Interviewer: The starting design is an 80-residue minibinder: DNDRVFFRKEDVLSFMEHIGEEEEAEEDARAVEALFSSPLASPEGSVSASAASDFLHEAEGLPPLTAEDLQGAFAEAREQ

Its target is a VapC toxin family PIN domain ribonuclease from the TACK group: MYYLDTSALVKRYVSKPSSDIVDRIFSECYRGISRISFSYWNVAEAAVVFDKYERRLGLSAKRLMRDLLREMRTLARLHRLVVVDVSPKVLRGSVKVVLKHHIYVADALQIASATMARSSIFVTGDRDLAKVAEDEGLKVIYVG

Structure prediction before any mutation:
């Protein structure tokens, strides 16, 4: 099961370098070969990223967010998606990651959420976060 | 491959019903009927994977899906 951080997730809806890698992961999910996970936090962070693209490039942040939420509904109903709650347990796990790896709490939350979802592969465009994920025992697909 | 994979009206309708909300069902049924009454449908009542993908993008906002993606998704929807 692949955990997508926000940098990976948004590449499904905005064409960027390595979007083809993200698209292949989604294809595996539709084909029934694999599942994906991310947190409700990642959905909220995606809104920030899409807002930046609206301000910089004139893209519709509302359209991009709708496309994400629609595909999320589709994959959930196909049993291809695990969405992790922002729970006290996940937040406690995030604190441990912050204190161990000295990273921003939003990044630590994504590592803790991947562990909660029992994902084995962490997908990120963030080189520093990729190293933390490896140190935590996750395989990494770098999409930066 | 995509050019040789075809879907019947019942396949597309079942999938739309499975992933959609109940309040969307009538609109979705009309959209599926329109697709299968269009020039994209064969006389035998089937559409290509490409036509089905384009339809789902318009109707549901899904990014482009391959024939294999659609086969997997439709099979999962039928098993539920």
């Amino acid at each position: 099961m692949y955990y997508l951080d926000t940098s990976a997730l948004v590449k499904r809806y905005v064409s960027k370098p390595s979007s083809d890698i993200v698209d292949r992961i989604f294809s595996e999910c539709y084909r029934g070969i694999s599942r994906i996970s991310f947190s409700y936090w990642n959905v909220a962070e995606a809104a920030v990223v899409f807002d930046k693209y609206e301000r910089r490039l004139g893209l519709s942040a509302k359209r991009l967010m709708r496309d994400l939420l629609r595909e999320m509904r589709t994959l959930a109903r196909l049993h291809r998606l695990v969405v992790v709650d922002v729970s006290p347990k996940v937040l406690r796990g995030s604190v441990k990651v912050v204190l161990k790896h000295h990273i921003y709490v939003a990044d630590a939350l994504q590592i803790a959420s991947a562990t909660m979802a029992r994902s084995s592969i962490f997908v990120t465009g963030d080189r520093d976060l990729a190293k933390v994920a490896e140190d935590e025992g996750l395989k990494v697909i770098y999409v930066g | 491959d995509n050019d040789r994979v075809f879907f019947r009206k019942e396949d597309v309708l079942s999938f739309m019903e499975h992933i959609g909300e109940e309040e969307e069902a009538e609109e979705d049924a009309r959209a599926v009927e329109a697709l299968f009454s269009s020039p994209l449908a064969s006389p035998e009542g089937s559409v290509s994977a490409s036509a089905a993908s384009d339809f789902l993008h318009e109707a549901e906002g899904l990014p482009p899906l391959t024939a294999e993606d659609l086969q997997g998704a439709f099979a999962e929807a039928r098993e539920q």

How does the binder sit?

Designer: All structures and outcomes here are computed predictions, with no experiment behind them. The binder's Phe15 rests on target Leu78, and its Glu21, Glu24 and Glu60 form salt bridges with target Arg73, with Glu21 also reaching Arg77. A binder loop lays Leu62, Pro63 and Leu65 across target Thr74, Glu71, Arg12 and Tyr30. The fourth helix runs from target Ser27 to His79 and Arg80.

Interviewer: Does changing the binder's proline 63 to arginine, leucine 65 to isoleucine and glutamate 76 to phenylalanine loosen its hold?

Designer: Yes, the predicted hold is far weaker. Pro63 lay against target Arg12 and Glu71, Leu65 against Tyr30, and Glu76 paired with target Arg80. The mutant cannot be placed reliably, so no single change takes the blame.

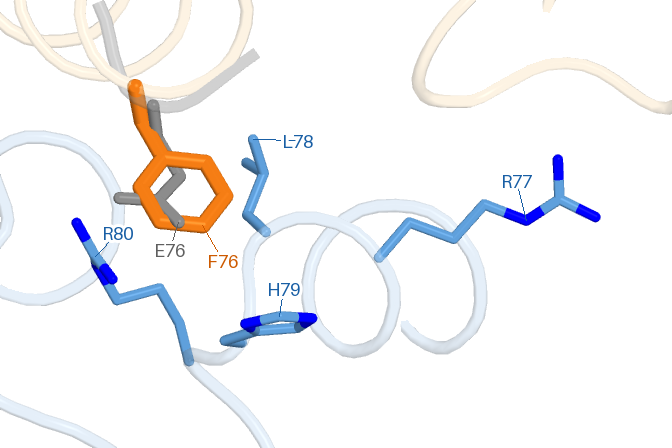
Glutamate 76 to phenylalanine near target Leu78, His79 and Arg80, with the old side chain gray, the new one orange and target residues blue. Only one of the repeated predictions is pictured each time, with dashes for its possible hydrogen bonds; some don't hold up in repeat predictions, and the text doesn't count them.

Interviewer: Briefly: glutamate 21 to tryptophan, histidine 57 to serine, glutamate 68 to tryptophan, and binding?

Designer: Predicted binding is badly impaired, with no dependable arrangement. Glu21 had paired with target Arg73 and Arg77, His57 grazed target Arg63, and Glu68 leaned on target Arg31. Replacing acids beside arginines with bulky rings may be the cost.

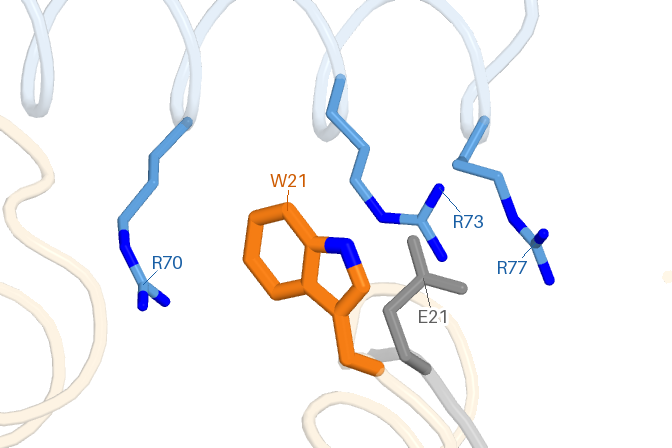
Glutamate 21 to tryptophan near target Arg70, Arg73 and Arg77.

Interviewer: Is the glycine 61 to arginine mutant likely to gain or lose affinity?

Designer: Neither; predicted affinity holds. Glycine only brushed target Asp67, whereas arginine forms a salt bridge with it and lies against target Arg66. Repulsion from nearby target Arg63 may cancel the benefit. The starting design stays.

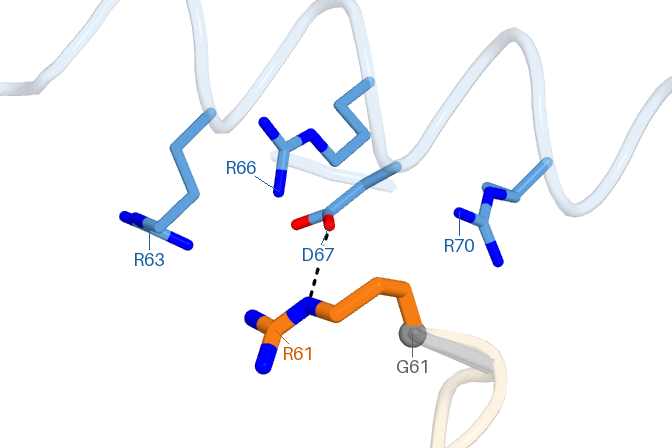
Glycine 61 to arginine near target Arg63, Arg66 and Asp67.

Interviewer: What happens with glutamate 21 to isoleucine, histidine 57 to aspartate and glutamate 76 to aspartate?

Designer: Modelled binding deteriorates sharply, and no clear placement emerges. Isoleucine cannot reproduce Glu21's salt bridges, and aspartate may fall short of target His79 and Arg80, but their effects cannot be separated from the change at binder position 57.

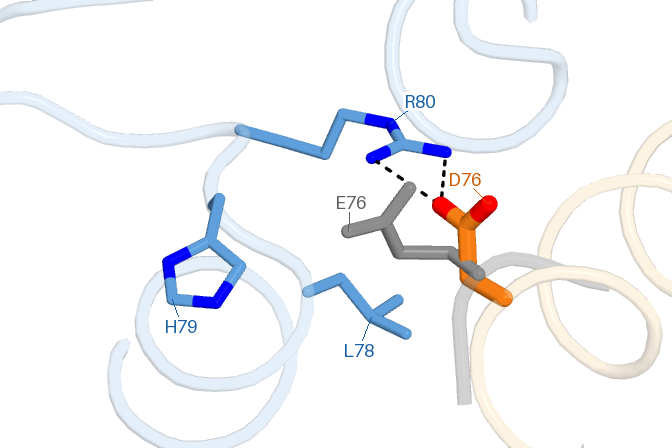
Glutamate 76 to aspartate near target Leu78, His79 and Arg80.

Interviewer: Are aspartate 69 to asparagine, glycine 72 to phenylalanine and alanine 73 to isoleucine neutral together?

Designer: No, they are predicted to be very detrimental. Asp69 had hydrogen-bonded to target Ser27, Gly72 skimmed the surface, and Ala73 bonded backbone to backbone with target Tyr30. Larger side chains may prevent that close approach, though the mutant's position is too uncertain to tell.

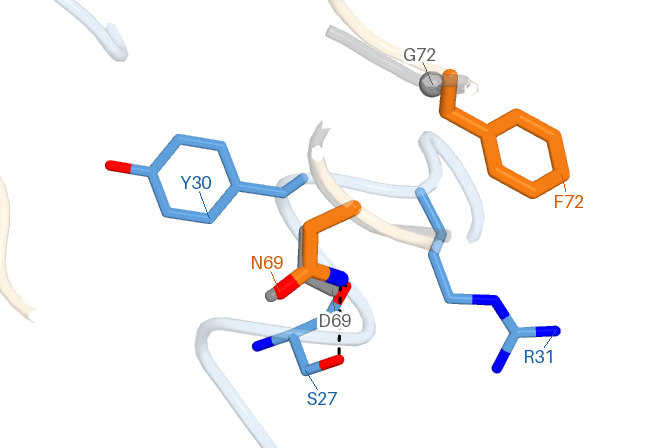
Aspartate 69 to asparagine and glycine 72 to phenylalanine near target Ser27, Tyr30 and Arg31.

Interviewer: Does glutamate 76 to serine push affinity up or down?

Designer: Neither way, by the prediction. Serine gives up the salt bridge to target Arg80 and the hydrogen bond to His79, and hardly reaches Leu78. That suggests the glutamate's polar contacts bring little net benefit. The starting design remains the best design so far.

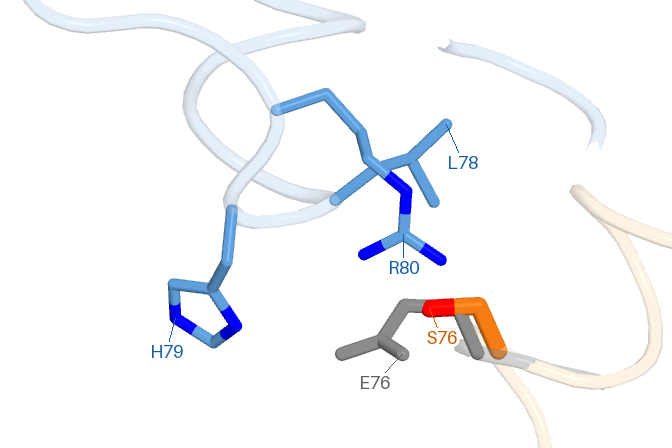
Glutamate 76 to serine near target Leu78, His79 and Arg80.

Interviewer: Do glutamate 21 to aspartate, glutamate 60 to serine and proline 63 to leucine reduce the hold?

Designer: No, the modelled hold becomes firmer, and all three carry forward. Asp21 keeps both salt bridges. Ser60 loses the bridge to target Arg73 but bonds to target Arg70 through its backbone. Leu63 stays on target Arg12 and adds Tyr13, while the loop leaves target Glu71. Leucine against an aromatic ring plausibly helps, but the credit belongs to the set.

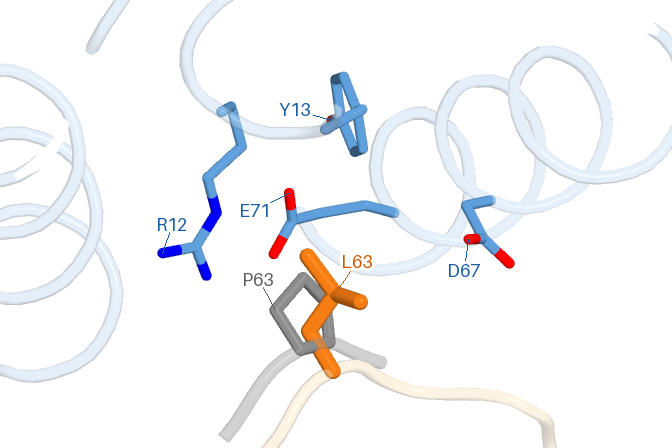
Proline 63 to leucine near target Arg12, Tyr13, Asp67 and Glu71.

Interviewer: In short: alanine 77 to arginine and binding?

Designer: It impairs predicted binding and is dropped. Alanine lightly touched target Leu78; arginine finds no lasting partner, although binder Gly72 gains a backbone hydrogen bond to target Arg80. Extra positive charge may suit this arginine-rich surface poorly.

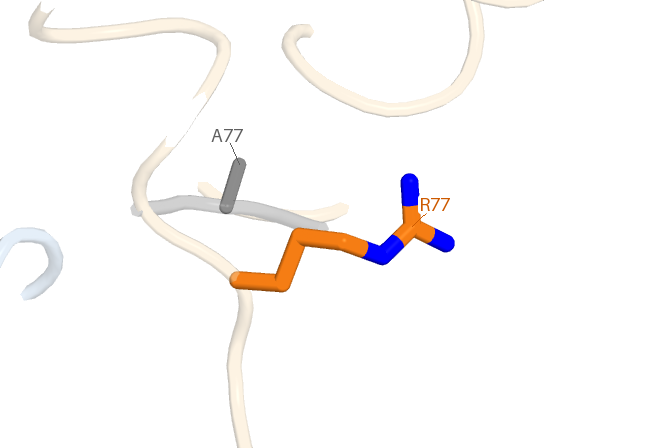
Alanine 77 to arginine, with no target residue close enough to draw.

Interviewer: Assess aspartate 69 to glutamate with glutamate 76 to alanine: gain or loss?

Designer: A predicted gain in affinity, making this the best design so far. The longer Glu69 keeps its hold on target Ser27 and Tyr30 and also reaches Arg31. Ala76 retains only the contact with target Leu78, and binder Leu63 picks up target Asp67. Neither change is isolated here.

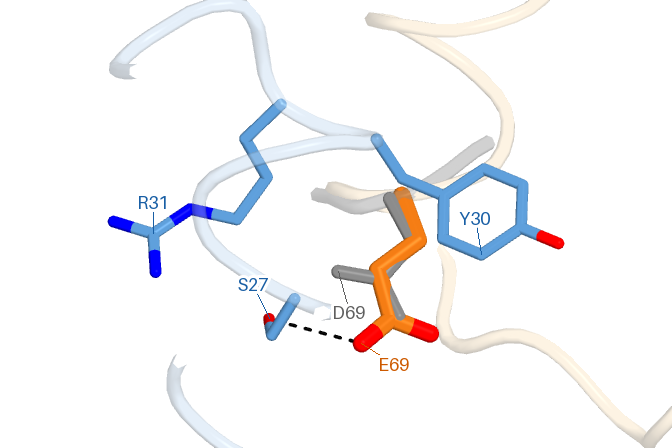
Aspartate 69 to glutamate near target Ser27, Tyr30 and Arg31.

Interviewer: What happens when this updated binder carries alanine 77 to arginine?

Designer: Computed binding deteriorates again, so alanine stays. Arginine still makes no stable contact, and binder Leu63 loses target Arg12. The bond from binder Gly72 to target Arg80 reappears, showing that an added hydrogen bond need not mean a better design.

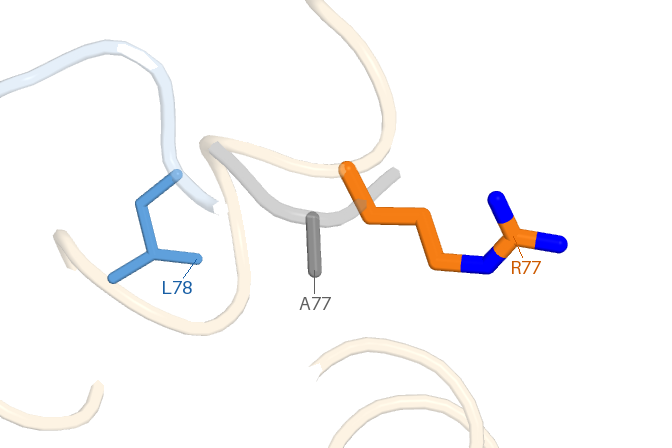
Alanine 77 to arginine near target Leu78.

Interviewer: Is alanine 76 to leucine a neutral change?

Designer: No, it is predicted to be beneficial, and it is kept. Alanine reached only target Leu78, while leucine nestles against target Gly32, Leu78 and Arg80. Elsewhere, binder Ile19 gains a backbone hydrogen bond to target Arg73, and binder Glu68 leaves target Arg31. This single change earns the credit, probably by filling space that alanine left empty.

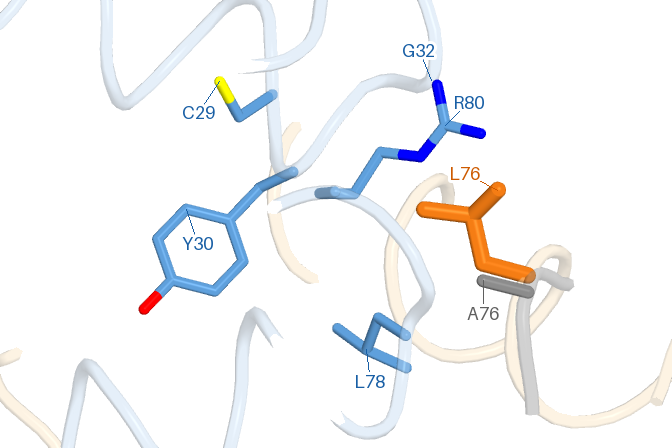
Alanine 76 to leucine near target Gly32, Leu78 and Arg80.

Interviewer: Do phenylalanine 15 to tyrosine and glutamate 69 to leucine move affinity up or down?

Designer: Far down in the prediction, leaving no trustworthy pose. Phe15 sat on target Leu78, where an added hydroxyl may be unwelcome, and a leucine side chain cannot replace Glu69's hydrogen bond to target Ser27. Either could be responsible.

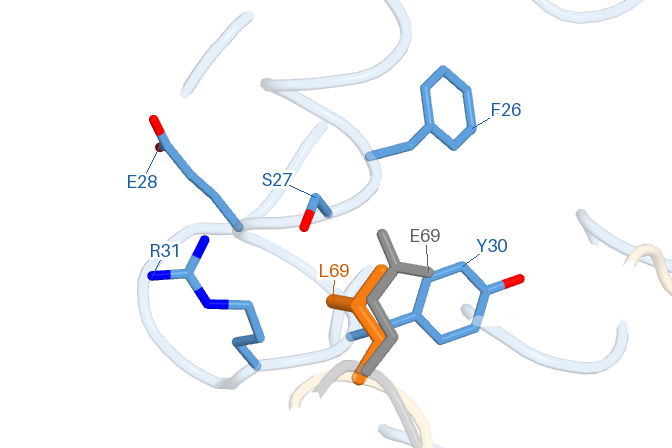
Glutamate 69 to leucine, laid onto the earlier design's pose, near target Ser27, Tyr30 and Arg31.

Interviewer: Do histidine 18 to tyrosine and leucine 62 to asparagine weaken the hold?

Designer: Yes, the expected hold is greatly reduced. Tyr18 preserves histidine's packing on target Arg77 and the hydrogen bond to its backbone, and adds target Leu78. Asn62 trades packing on target Thr74 for a hydrogen bond. Losing nonpolar contact may matter, but the contacts don't readily explain so large a drop.

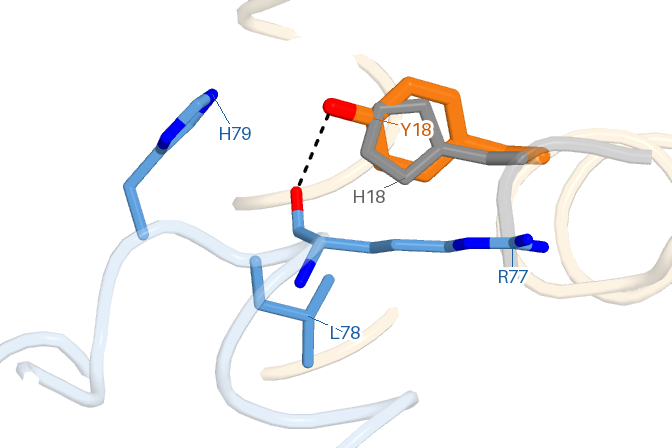
Histidine 18 to tyrosine near target Arg77, Leu78 and His79.

Interviewer: Briefly: threonine 66 to serine?

Designer: No appreciable effect on predicted binding. Neither side chain engages the target steadily from this loop position, and threonine stays.

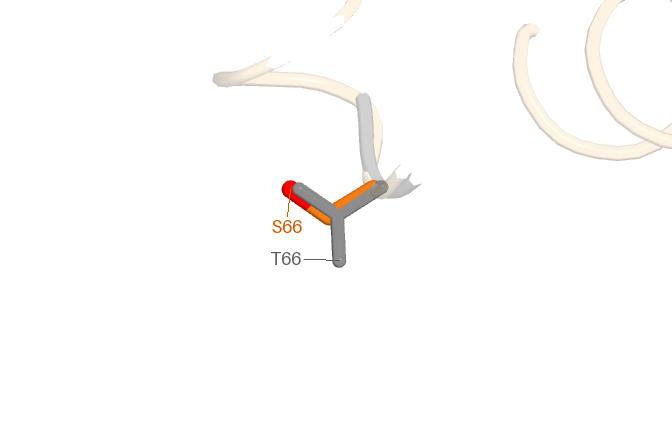
Threonine 66 to serine, with no target residue close enough to draw.

Interviewer: Would proline 39 to serine, histidine 57 to tyrosine and leucine 62 to glutamine gain or lose affinity?

Designer: That mutant is expected to lose affinity. Binder position 39 stays out of contact, and the previously idle position 57 now hydrogen-bonds to target Arg66. Gln62 still rests on target Thr74 and bonds to it and Tyr30. Both mutants with a polar residue 62 fare worse, perhaps because burying an amide costs more than its bonds repay, though both carry other changes.

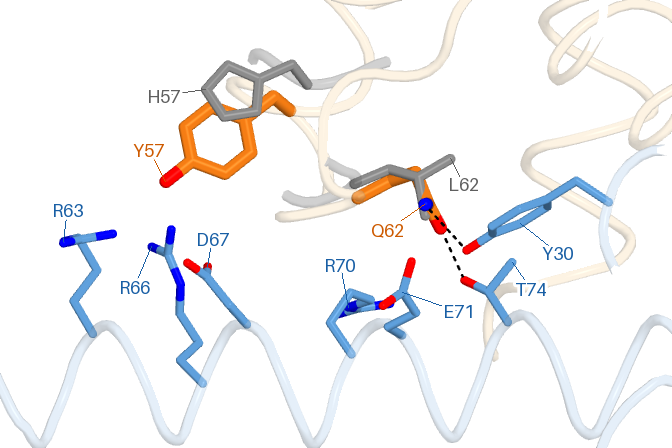
Leucine 62 to glutamine and histidine 57 to tyrosine near target Tyr30, Arg66 and Thr74.

Interviewer: What becomes of binding with histidine 57 to tyrosine, leucine 63 to proline and threonine 66 to serine?

Designer: It is predicted to deteriorate. Tyr57 bonds to target Arg63 and Ser66 stays free. Proline exchanges leucine's contacts with target Arg12, Tyr13 and Asp67 for Glu71, and binder Glu24 loses a salt bridge to target Arg70. This supports leucine at 63, although Tyr57 could share the blame.

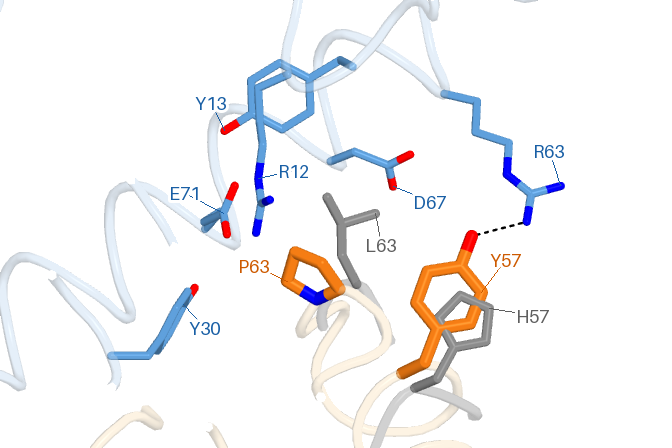
Leucine 63 to proline and histidine 57 to tyrosine near target Arg12, Tyr13, Arg63 and Glu71.

Interviewer: Is glycine 20 to leucine with serine 60 to histidine neutral?

Designer: No, it is computed to be strongly detrimental. Binder residue 20 keeps its backbone bond to target Arg77, and His60, like serine, only skims the target. Binder His18 stops packing against Arg77. The loop may need glycine's backbone freedom, but these small contact shifts leave the cause open.

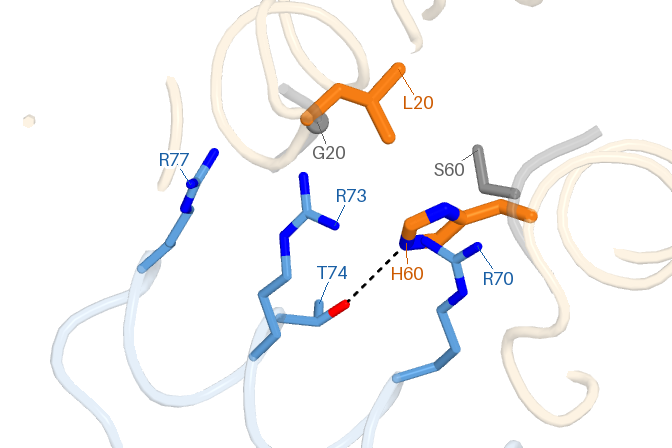
Glycine 20 to leucine and serine 60 to histidine near target Arg70, Thr74 and Arg77.

Interviewer: Does glutamine 71 to glutamate send affinity up or down?

Designer: Neither direction, the prediction suggests. Neither residue has a steady partner on the target, so the added charge seems to go unused. Glutamine stays.

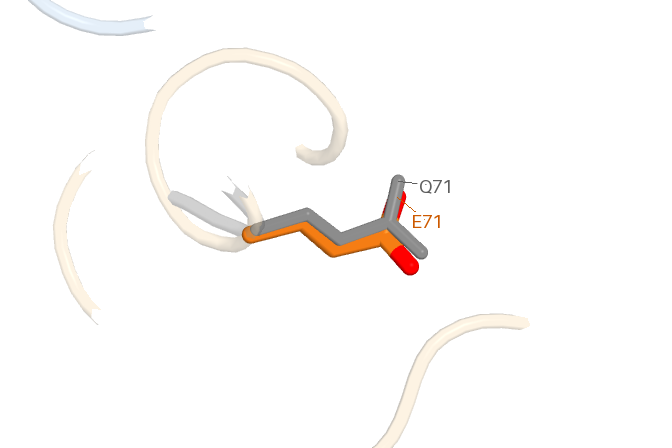
Glutamine 71 to glutamate, with no target residue close enough to draw.

Interviewer: Do histidine 18 to tyrosine, alanine 73 to leucine and glutamine 80 to isoleucine loosen the hold?

Designer: Yes, the predicted hold falls steeply, with no reliable fit. His18 had bonded to target Arg77, Ala73 to target Tyr30, and Gln80 to target His79. Both mutants with Tyr18 fare badly, as do both with a bulkier residue 73, but neither change appears alone.

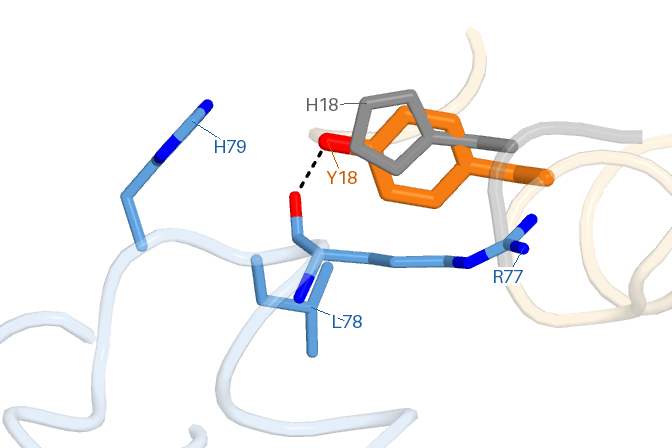
Histidine 18 to tyrosine near target Arg77, Leu78 and His79.

Interviewer: Which design is best overall?

Designer: The one carrying Asp21, Ser60, Leu63, Glu69 and Leu76. Its predicted binding is far better than the starting design's, and its interface is modelled with confidence. Its sequence is: DNDRVFFRKEDVLSFMEHIGDEEEAEEDARAVEALFSSPLASPEGSVSASAASDFLHEASGLLPLTAEELQGAFALAREQ

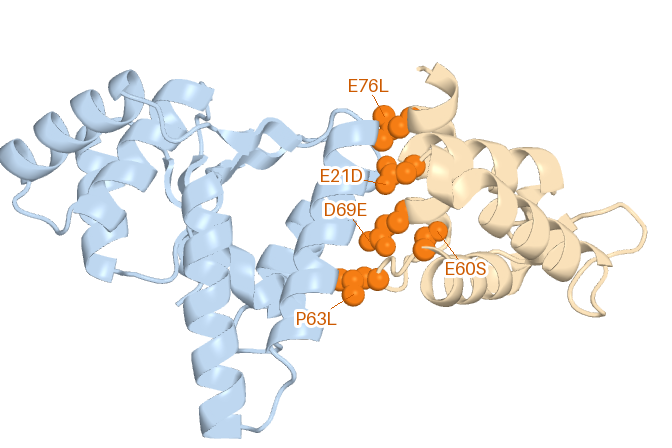
The whole final complex, with the target pale blue, the binder pale orange and side chains that differ from the start as orange spheres.

Interviewer: What does this target want from a binder?

Designer: The predictions favor acids at binder positions 21 and 24, facing the target's Arg70, Arg73 and Arg77 cluster, with binder His18, Ile19 and Gly20 supplying hydrogen bonds alongside. They favor nonpolar packing from binder Phe15 on target Leu78, and from leucines 62, 63 and 65 on target Thr74, Tyr13 and Tyr30 respectively. The clearest single preference is leucine at binder position 76, against target Gly32, Leu78 and Arg80. Binder Glu69, a small Ala73 and Gln80 complete the interface with hydrogen bonds to target Ser27, Tyr30 and His79.

The predictions disfavor arginine at binder position 77. More tentatively, since these changes come in groups, they argue against removing the acid at 21 or 69, making 62 polar, or adding bulk at 18, 20, 72 or 73.